Minibinder variants against an eL8/eL30/eS12/Gadd45 domain

A phenylalanine on one of the target's helices offers its ring to the binder, in a hydrophobic patch bordered by polar and positively charged side chains. The target is a ribosomal protein eL8/eL30/eS12/Gadd45 domain-containing protein, and the binder is a helical minibinder of 89 residues. All structures and outcomes here come from computation, and none from measurement.

Target sequence: MSIDQILNFLGLAMRAGKVKTGESVIVNEIKKGNLKLVIVANDASDNTAKLITDKCKSYKVPFRKFGNRNELGIALGKGERVNVGITDPGFAKKLLSMIDEYHKE

Starting binder sequence: SEKEEELLSFMEFVMVAYLEIPRKRRFLRREYERGGEEALRRIGKAVFRRGLRYYGFPESFLELLDRPEVMREFLRRHRDMIEERLRRR

Modelled complex:
């Protein structure tokens, strides 16, 4: 599993309308129970990463660190993004397995 | 089934992404004008197989895709959307 395959899958989820991004949006969607996976960029600030991961832990939302803000932004067809939320259970399950396989290498 | 729903969801999003590419959209339009639903089934299935392999889906998903009822259900859900997008430039 390559980084390009994971980023391309994230772009597919974005085109399908299954992605949320933006710190306040992500926090609100976590609280609502709408996110099935949250991705935090490896180069997110310590404060941002802690805020998001603490919320995910509190609301029992799976989260992973993956990529950097430029890579995530390009995958979504947007400017730099440090956090990304997946709303679809199937896409989230597959994306999580792809990231975990990538990290084992 | 849960696996079938996962596959159908994947197929929708792959088709949407395919149709966003003007050259691919025009190709599918031409083939649809010539062969109707059978062209759509043949080309769609080939696209979905490549996607499943590219993203590393288990072989059981490829087996599901080969079942005629899966493609039939896909077309039942999405033919109108596909036809609308094919009318774009």
């Amino acid at each position: 599993m390559s980084i390009d395959q994971i980023l391309n899958f994230l772009g597919l989820a974005m085109r399908a309308g299954k992605v949320k991004t933006g710190e306040s949006v992500i926090v609100n969607e976590i609280k609502k129970g709408n996110l099935k996976l949250v991705i935090v960029a490896n180069d997110a600030s310590d404060n941002t990463a802690k805020l998001i991961t603490d919320k995910c832990k509190s609301y029992k939302v799976p989260f992973r660190k993956f990529g950097n803000r430029n890579e995530l932004g390009i995958a979504l067809g947007k400017g730099e993004r440090v956090n990304v939320g997946i709303t679809d259970p199937g896409f989230a399950k597959k994306l999580l397995s792809m990231i975990d396989e990538y990290h084992k290498e | 089934s849960e696996k079938e729903e996962e596959l159908l969801s994947f197929m929708e999003f792959v088709m949407v992404a395919y149709l966003e590419i003007p050259r691919k959209r025009r190709f599918l339009r031409r083939e649809y004008e010539r062969g109707g639903e059978e062209a759509l089934r043949r080309i769609g299935k080939a696209v979905f197989r490549r996607g499943l392999r590219y993203y590393g889906f288990p072989e059981s998903f490829l087996e599901l895709l080969d079942r005629p009822e899966v493609m039939r259900e896909f077309l039942r859900r999405h033919r109108d959307m596909i036809e609308e997008r094919l009318r774009r430039r």

That phenylalanine is target F9. From binder helix 1, F10 rests against it, while F13 meets target L12, A16, K18 and F91. Binder Y54 and Y55 in helix 3, followed by G56 and F57 in a loop, cover target Q5, N8, F9 and K94. Each variant is compared with the working design, the best so far, which begins as this sequence.

The first variant is S9T+F10R+Y54F+G56E. Beforehand, binder S9 grazes target D88 and F91, F10 contacts target F9, Y54 hydrogen-bonds to target Q5 and N8, and G56 makes a backbone hydrogen bond to target K94. The ranking is essentially unchanged, and the variant is not kept. The binder docks differently: T9 meets target R15 and A16, R10 forms a salt bridge with target D88, F54 moves to target K93, and E56 has no lasting partner. This says little about tolerance in the original arrangement.

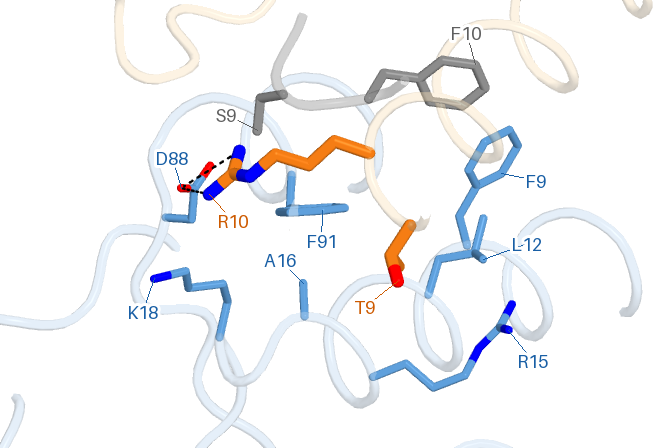
F10R and S9T near target F9, R15, A16, D88 and F91, with old side chains in gray, new ones in orange and target residues in blue. Here and below, any dashes link polar atoms that lie close in one sampled model; the description keeps to bonds found in a majority of the models.

F10L+E20Q alters helix 1, where F10 lies against target F9 and E20 just reaches target R15. The variant ranks far worse. It has no reliable placement on the target, so contacts cannot show whether losing the ring or the negative charge matters more.

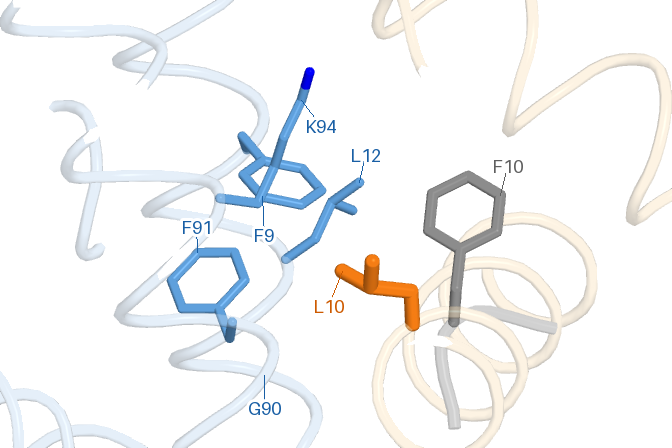
F10L with target F9, L12 and F91.

In F13W+V14L+A17W+F57E, three helix 1 side chains grow and a loop residue gains a charge. Binder F13 contacts target L12, A16, K18 and F91; V14 and A17 skim target L12; F57 lies against target K94. Predicted binding is much weaker, and the docking becomes uncertain. Crowding along the helix and loss of the loop's ring are both plausible causes.

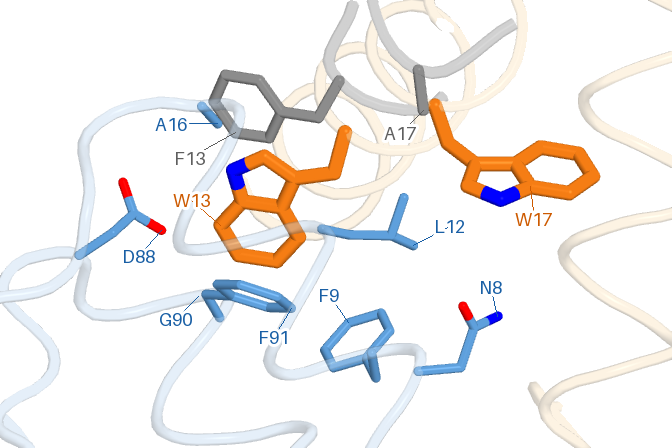
F13W and A17W with target F9, L12, A16 and F91.

A17V alone changes a helix 1 alanine that lightly touches target L12 and R15. It ranks worse. No dependable complex emerges, but the space may be too tight for a branched side chain, and valine also favors a helix less than alanine does.

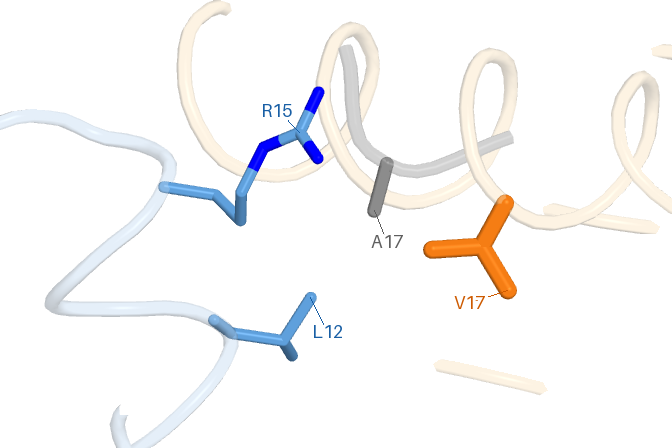
A17V beside target L12 and R15.

E20L+F57D replaces the binder glutamate near target R15 and the loop ring against target K94. This variant is predicted to bind far more weakly, and its position is unresolved. Aspartate could in principle pair with lysine, but it would give up packing against that side chain's hydrocarbon stem. The cost of E20L cannot be separated out.

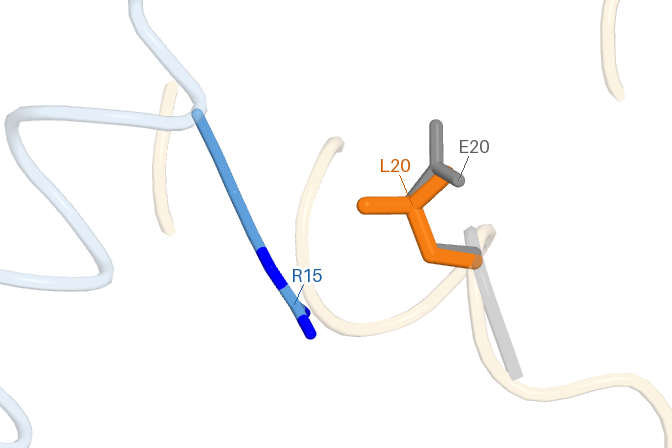
E20L near target R15, with the variant overlaid on the earlier design's pose.

F57L changes only the loop residue that leans on target K94. The result ranks worse, with no well-defined binding arrangement. Since leucine is also hydrophobic, the size or flat face of phenylalanine probably matters here.

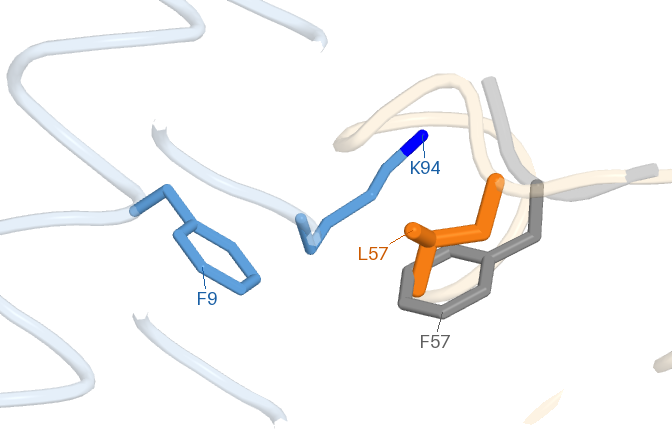
F57L near target F9 and K94, superimposed on the earlier design's pose.

F10S puts a small polar residue in place of the helix 1 ring touching target F9. Binding is predicted to weaken. S10 makes no consistent contact, and the binder shifts: its F13 leaves target A16 and K18 and picks up target F9, its Y54 loses the backbone hydrogen bond to target Q5, and its E12 pairs with target K18 while approaching the like-charged D88. Nonpolar contact at position 10 may help hold the helix in register.

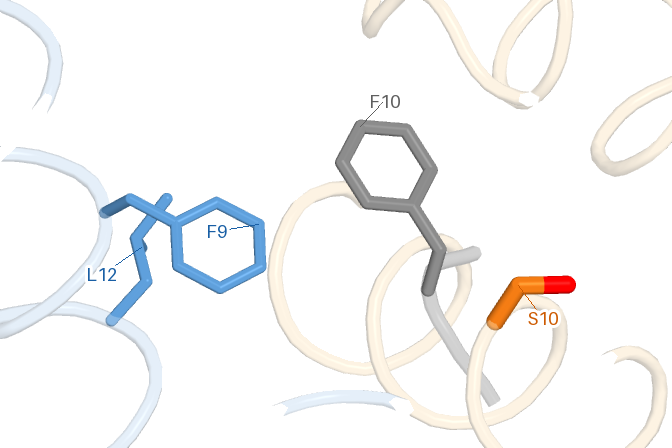
F10S with target F9 and L12.

Y54R+E84R replaces the helix 3 tyrosine bonded to target Q5 and N8, along with a helix 5 glutamate that has no regular target partner. The pair ranks worse, and the binder cannot be placed with confidence. Losing the tyrosine's packing and hydrogen bonding is the likelier cause, though it is not isolated.

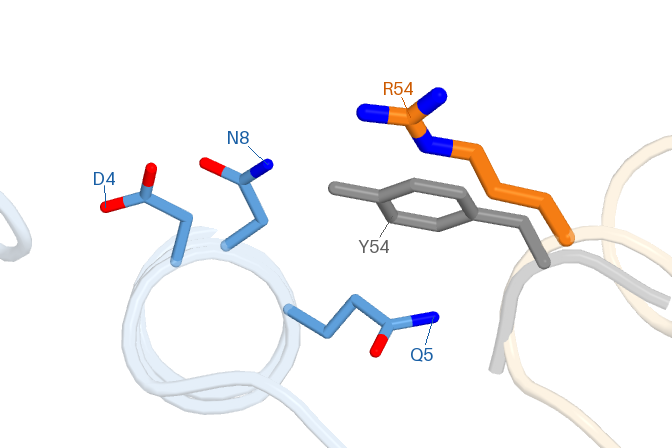
Y54R with target D4, Q5 and N8.

E6F changes a helix 1 glutamate that only brushes target G90. The variant is predicted to bind more tightly and becomes the working design. F6 settles against target G90 and K94. Glycine has no side chain, so it likely leaves a flat stretch of helix that a ring covers better than a flexible carboxylate can.

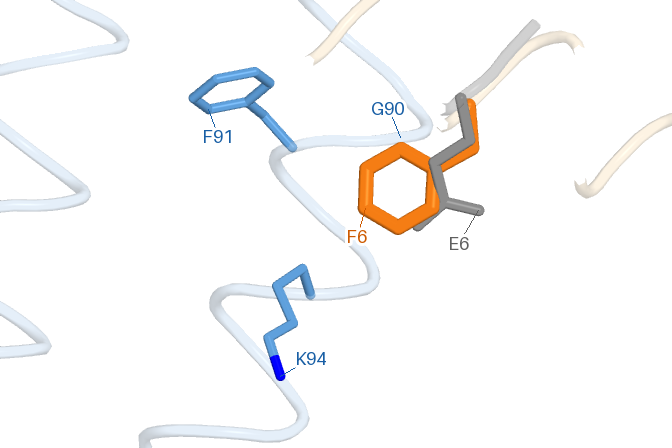
E6F with target G90, F91 and K94.

Next comes F13H+Y54L. In the working design, F13 contacts target A16, K18, D88 and F91, while Y54 packs against target Q5 and shares a backbone hydrogen bond with it. The variant ranks much worse and lacks a trustworthy docking. A smaller, more polar ring at 13 and no ring at 54 may loosen both parts of the interface at once.

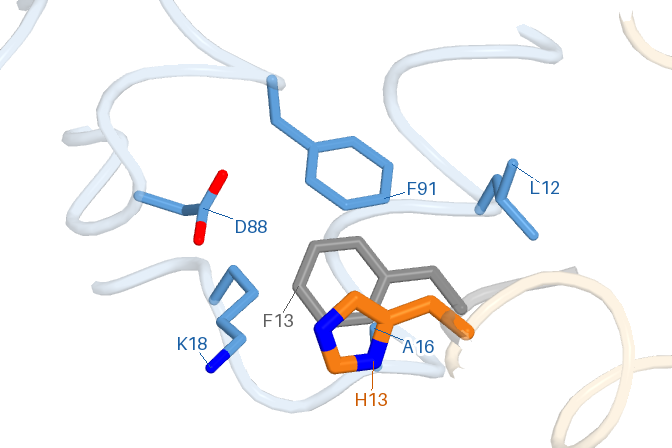
F13H with target A16, K18, D88 and F91.

F57G removes the loop side chain that now touches both target F9 and K94. Predicted binding falls sharply, and no clear complex forms. The drop is larger than with leucine, consistent with losing all side-chain packing here, although added loop flexibility could contribute.

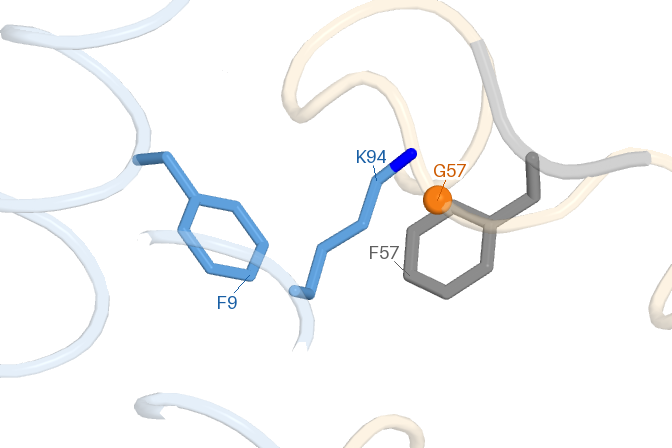
F57G near target F9 and K94, overlaid on the earlier design's pose.

F6Y+F13Y adds a hydroxyl to two helix 1 rings, the first on target G90 and K94, the second on target A16, K18, D88 and F91. It ranks about level, so the working design stays. Y6 hydrogen-bonds to the backbone of target G90, and Y13 to that of target R15, while both rings still pack. The new bonds may only repay the cost of taking the hydroxyls out of water.

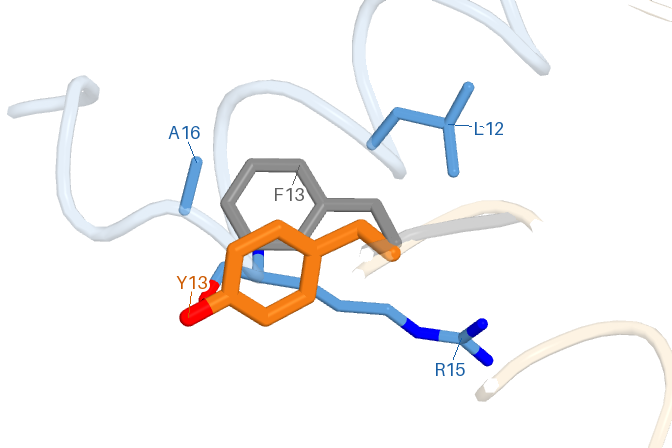
F13Y near target L12, R15 and A16, with the old binder overlaid on the new pose.

Y55S+G56D falls where helix 3 meets the loop. Binder Y55 contacts target N8, F9 and L12 and hydrogen-bonds to N8, and both replaced residues make backbone hydrogen bonds to target K94. The variant is predicted to bind much more weakly. Its placement is uncertain; serine probably leaves the hydrophobic patch uncovered, and aspartate may disturb the turn.

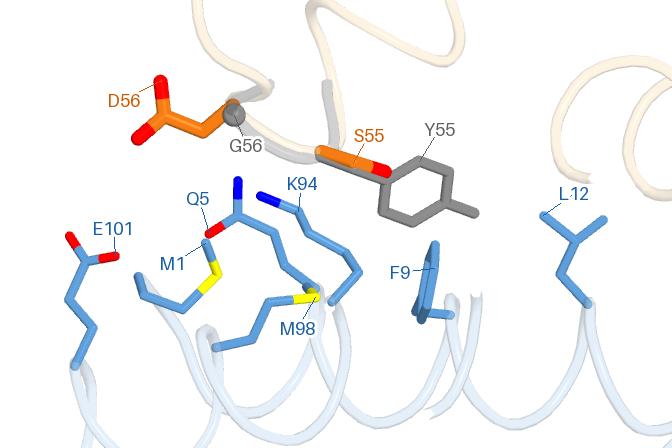
Y55S and G56D near target F9, L12, K94 and M98, overlaid on the earlier design's pose.

F10V+F13W+V14I+D80G mainly reshapes helix 1. Binder F10 contacts target F9, F13 contacts target A16, K18, D88 and F91, and V14 contacts target L12; D80 in helix 5 has no stable target partner. This combination ranks far better and is carried forward. V10 touches target F9 and F91, W13 lies across target L12, R15 and A16, I14 only grazes target L12, and G80 stays unengaged. A compact residue at 10 may let the larger indole settle. F13W also appears in an earlier variant that ranks far worse, so context seems important, and no single substitution earns the credit.

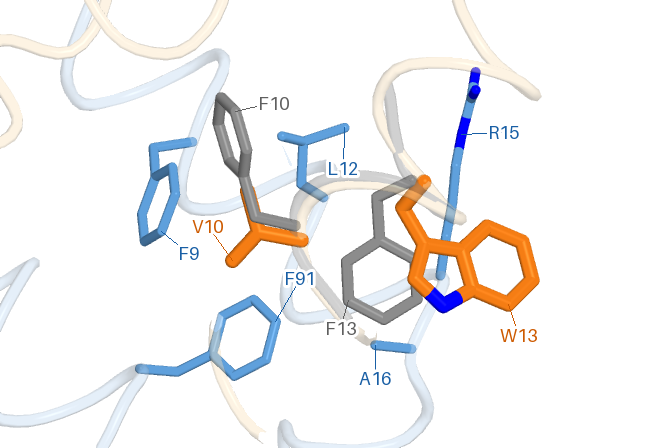
F13W and F10V near target F9, L12, R15, A16 and F91, with the old binder overlaid on the new pose.

E4R+E12R reverses the charges of two helix 1 residues, neither in sustained contact with the target. Predicted binding tightens, and this becomes the working design. The arginines find no steady partners either, so contacts do not explain the gain. Altered charge balance within the binder is one possibility.

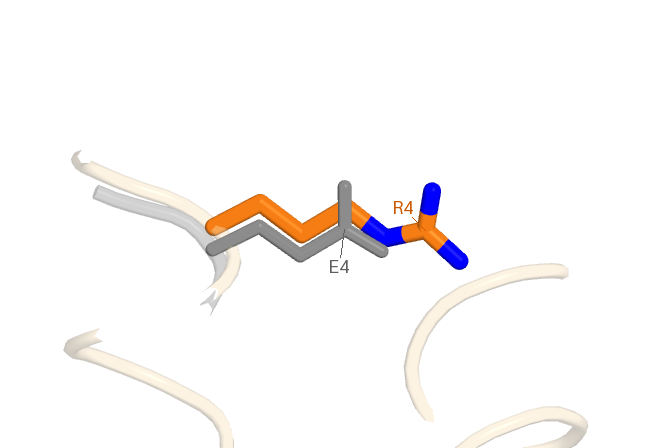
E4R, with no target residue near enough to be drawn.

F6L+F57Y replaces the helix 1 ring now on target G90 and F91 and the loop ring on target F9 and K94. It ranks far worse. L6 scarcely reaches target G90, whereas Y57 keeps both partners. Elsewhere, binder V10 loses target F9, Y55 loses target M98, and E20 gains packing against target R15. Lost coverage at position 6 is a likely cause, though the added hydroxyl may share the blame.

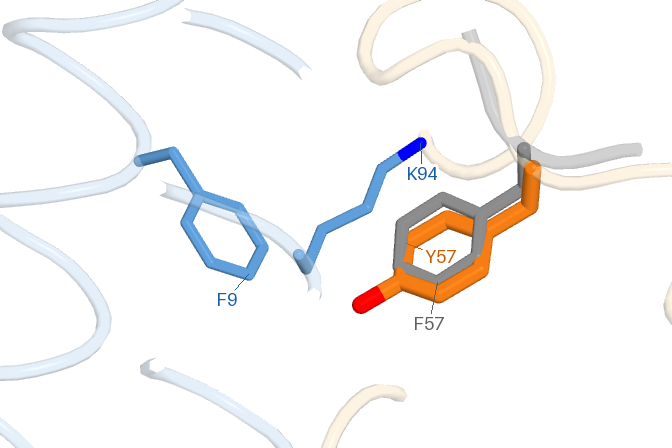
F57Y with target F9 and K94.

W13F+G56K shrinks the helix 1 ring resting on target R15 and A16 and replaces the loop glycine bonded to target K94. Much weaker binding is predicted, with no settled orientation. Phenylalanine may cover too little of this surface, and lysine brings positive charge toward target K94.

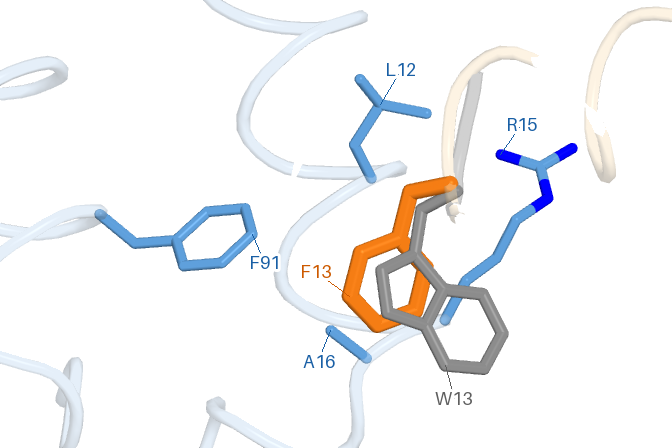
W13F near target L12, R15, A16 and F91, overlaid on the earlier design's pose.

V10A+G56K combines the same loop substitution with trimming of the helix 1 valine on target F9. The variant ranks far worse. A10 loses regular contact, while K56 keeps the backbone hydrogen bond to target K94 and touches target M1. Alanine seems too short to reach the patch, but G56K is common to this drop and the previous one and may contribute.

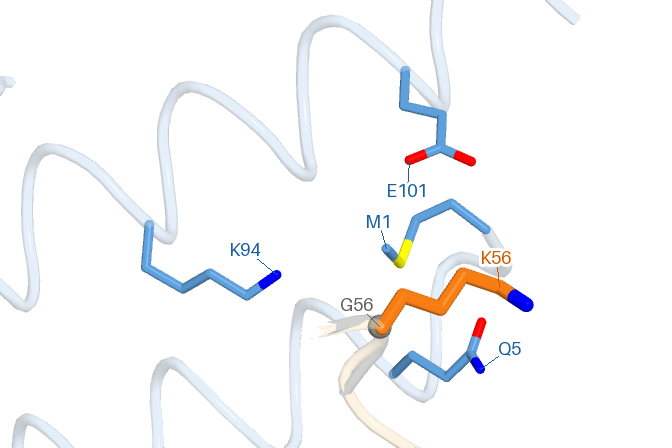
G56K with target M1, Q5, K94 and E101.

The best design overall carries E4R+E6F+F10V+E12R+F13W+V14I+D80G. It ranks far better than the start, and its interface is modelled with confidence.

Final binder sequence: SEKREFLLSVMRWIMVAYLEIPRKRRFLRREYERGGEEALRRIGKAVFRRGLRYYGFPESFLELLDRPEVMREFLRRHRGMIEERLRRR

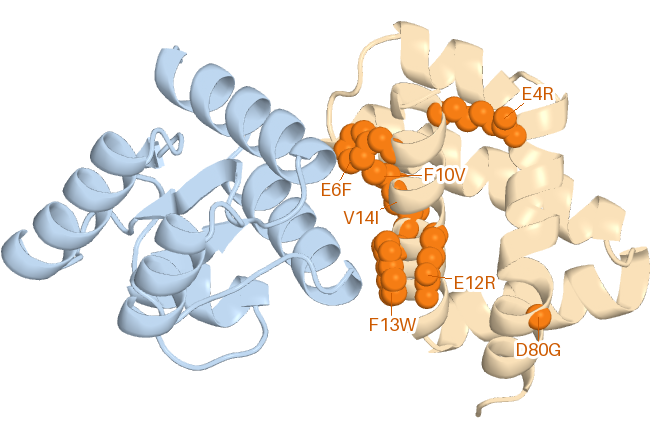
The final complex, with the target in pale blue, the binder in pale orange and side chains that differ from the start as orange spheres.

The predictions favor a binder that covers the target's hydrophobic patch with two elements. On helix 1, they favor an aromatic ring at 6 over target G90 and F91, the only gain traced to a single substitution. Alongside it they favor valine at 10 against target F9 together with tryptophan at 13 across target R15 and A16, while binder E20 forms a salt bridge with target R15. Arginines at 4 and 12 help as a pair, for reasons that remain unclear.

On helix 3 and its loop, the predictions favor keeping binder Y54 for hydrogen bonds to target Q5 and N8, Y55 for packing on target N8, F9, L12 and M98, and F57 against target F9 and K94. Binder Y55 and G56 also hold target K94 through backbone hydrogen bonds.

Single substitutions argue against serine at 10, valine at 17, and leucine or glycine at 57. With less certainty, since the evidence comes from combinations, the predictions also discourage losing the rings at 6, 54 or 55, removing the charge at 20, or placing a charge at 56 in this binding arrangement.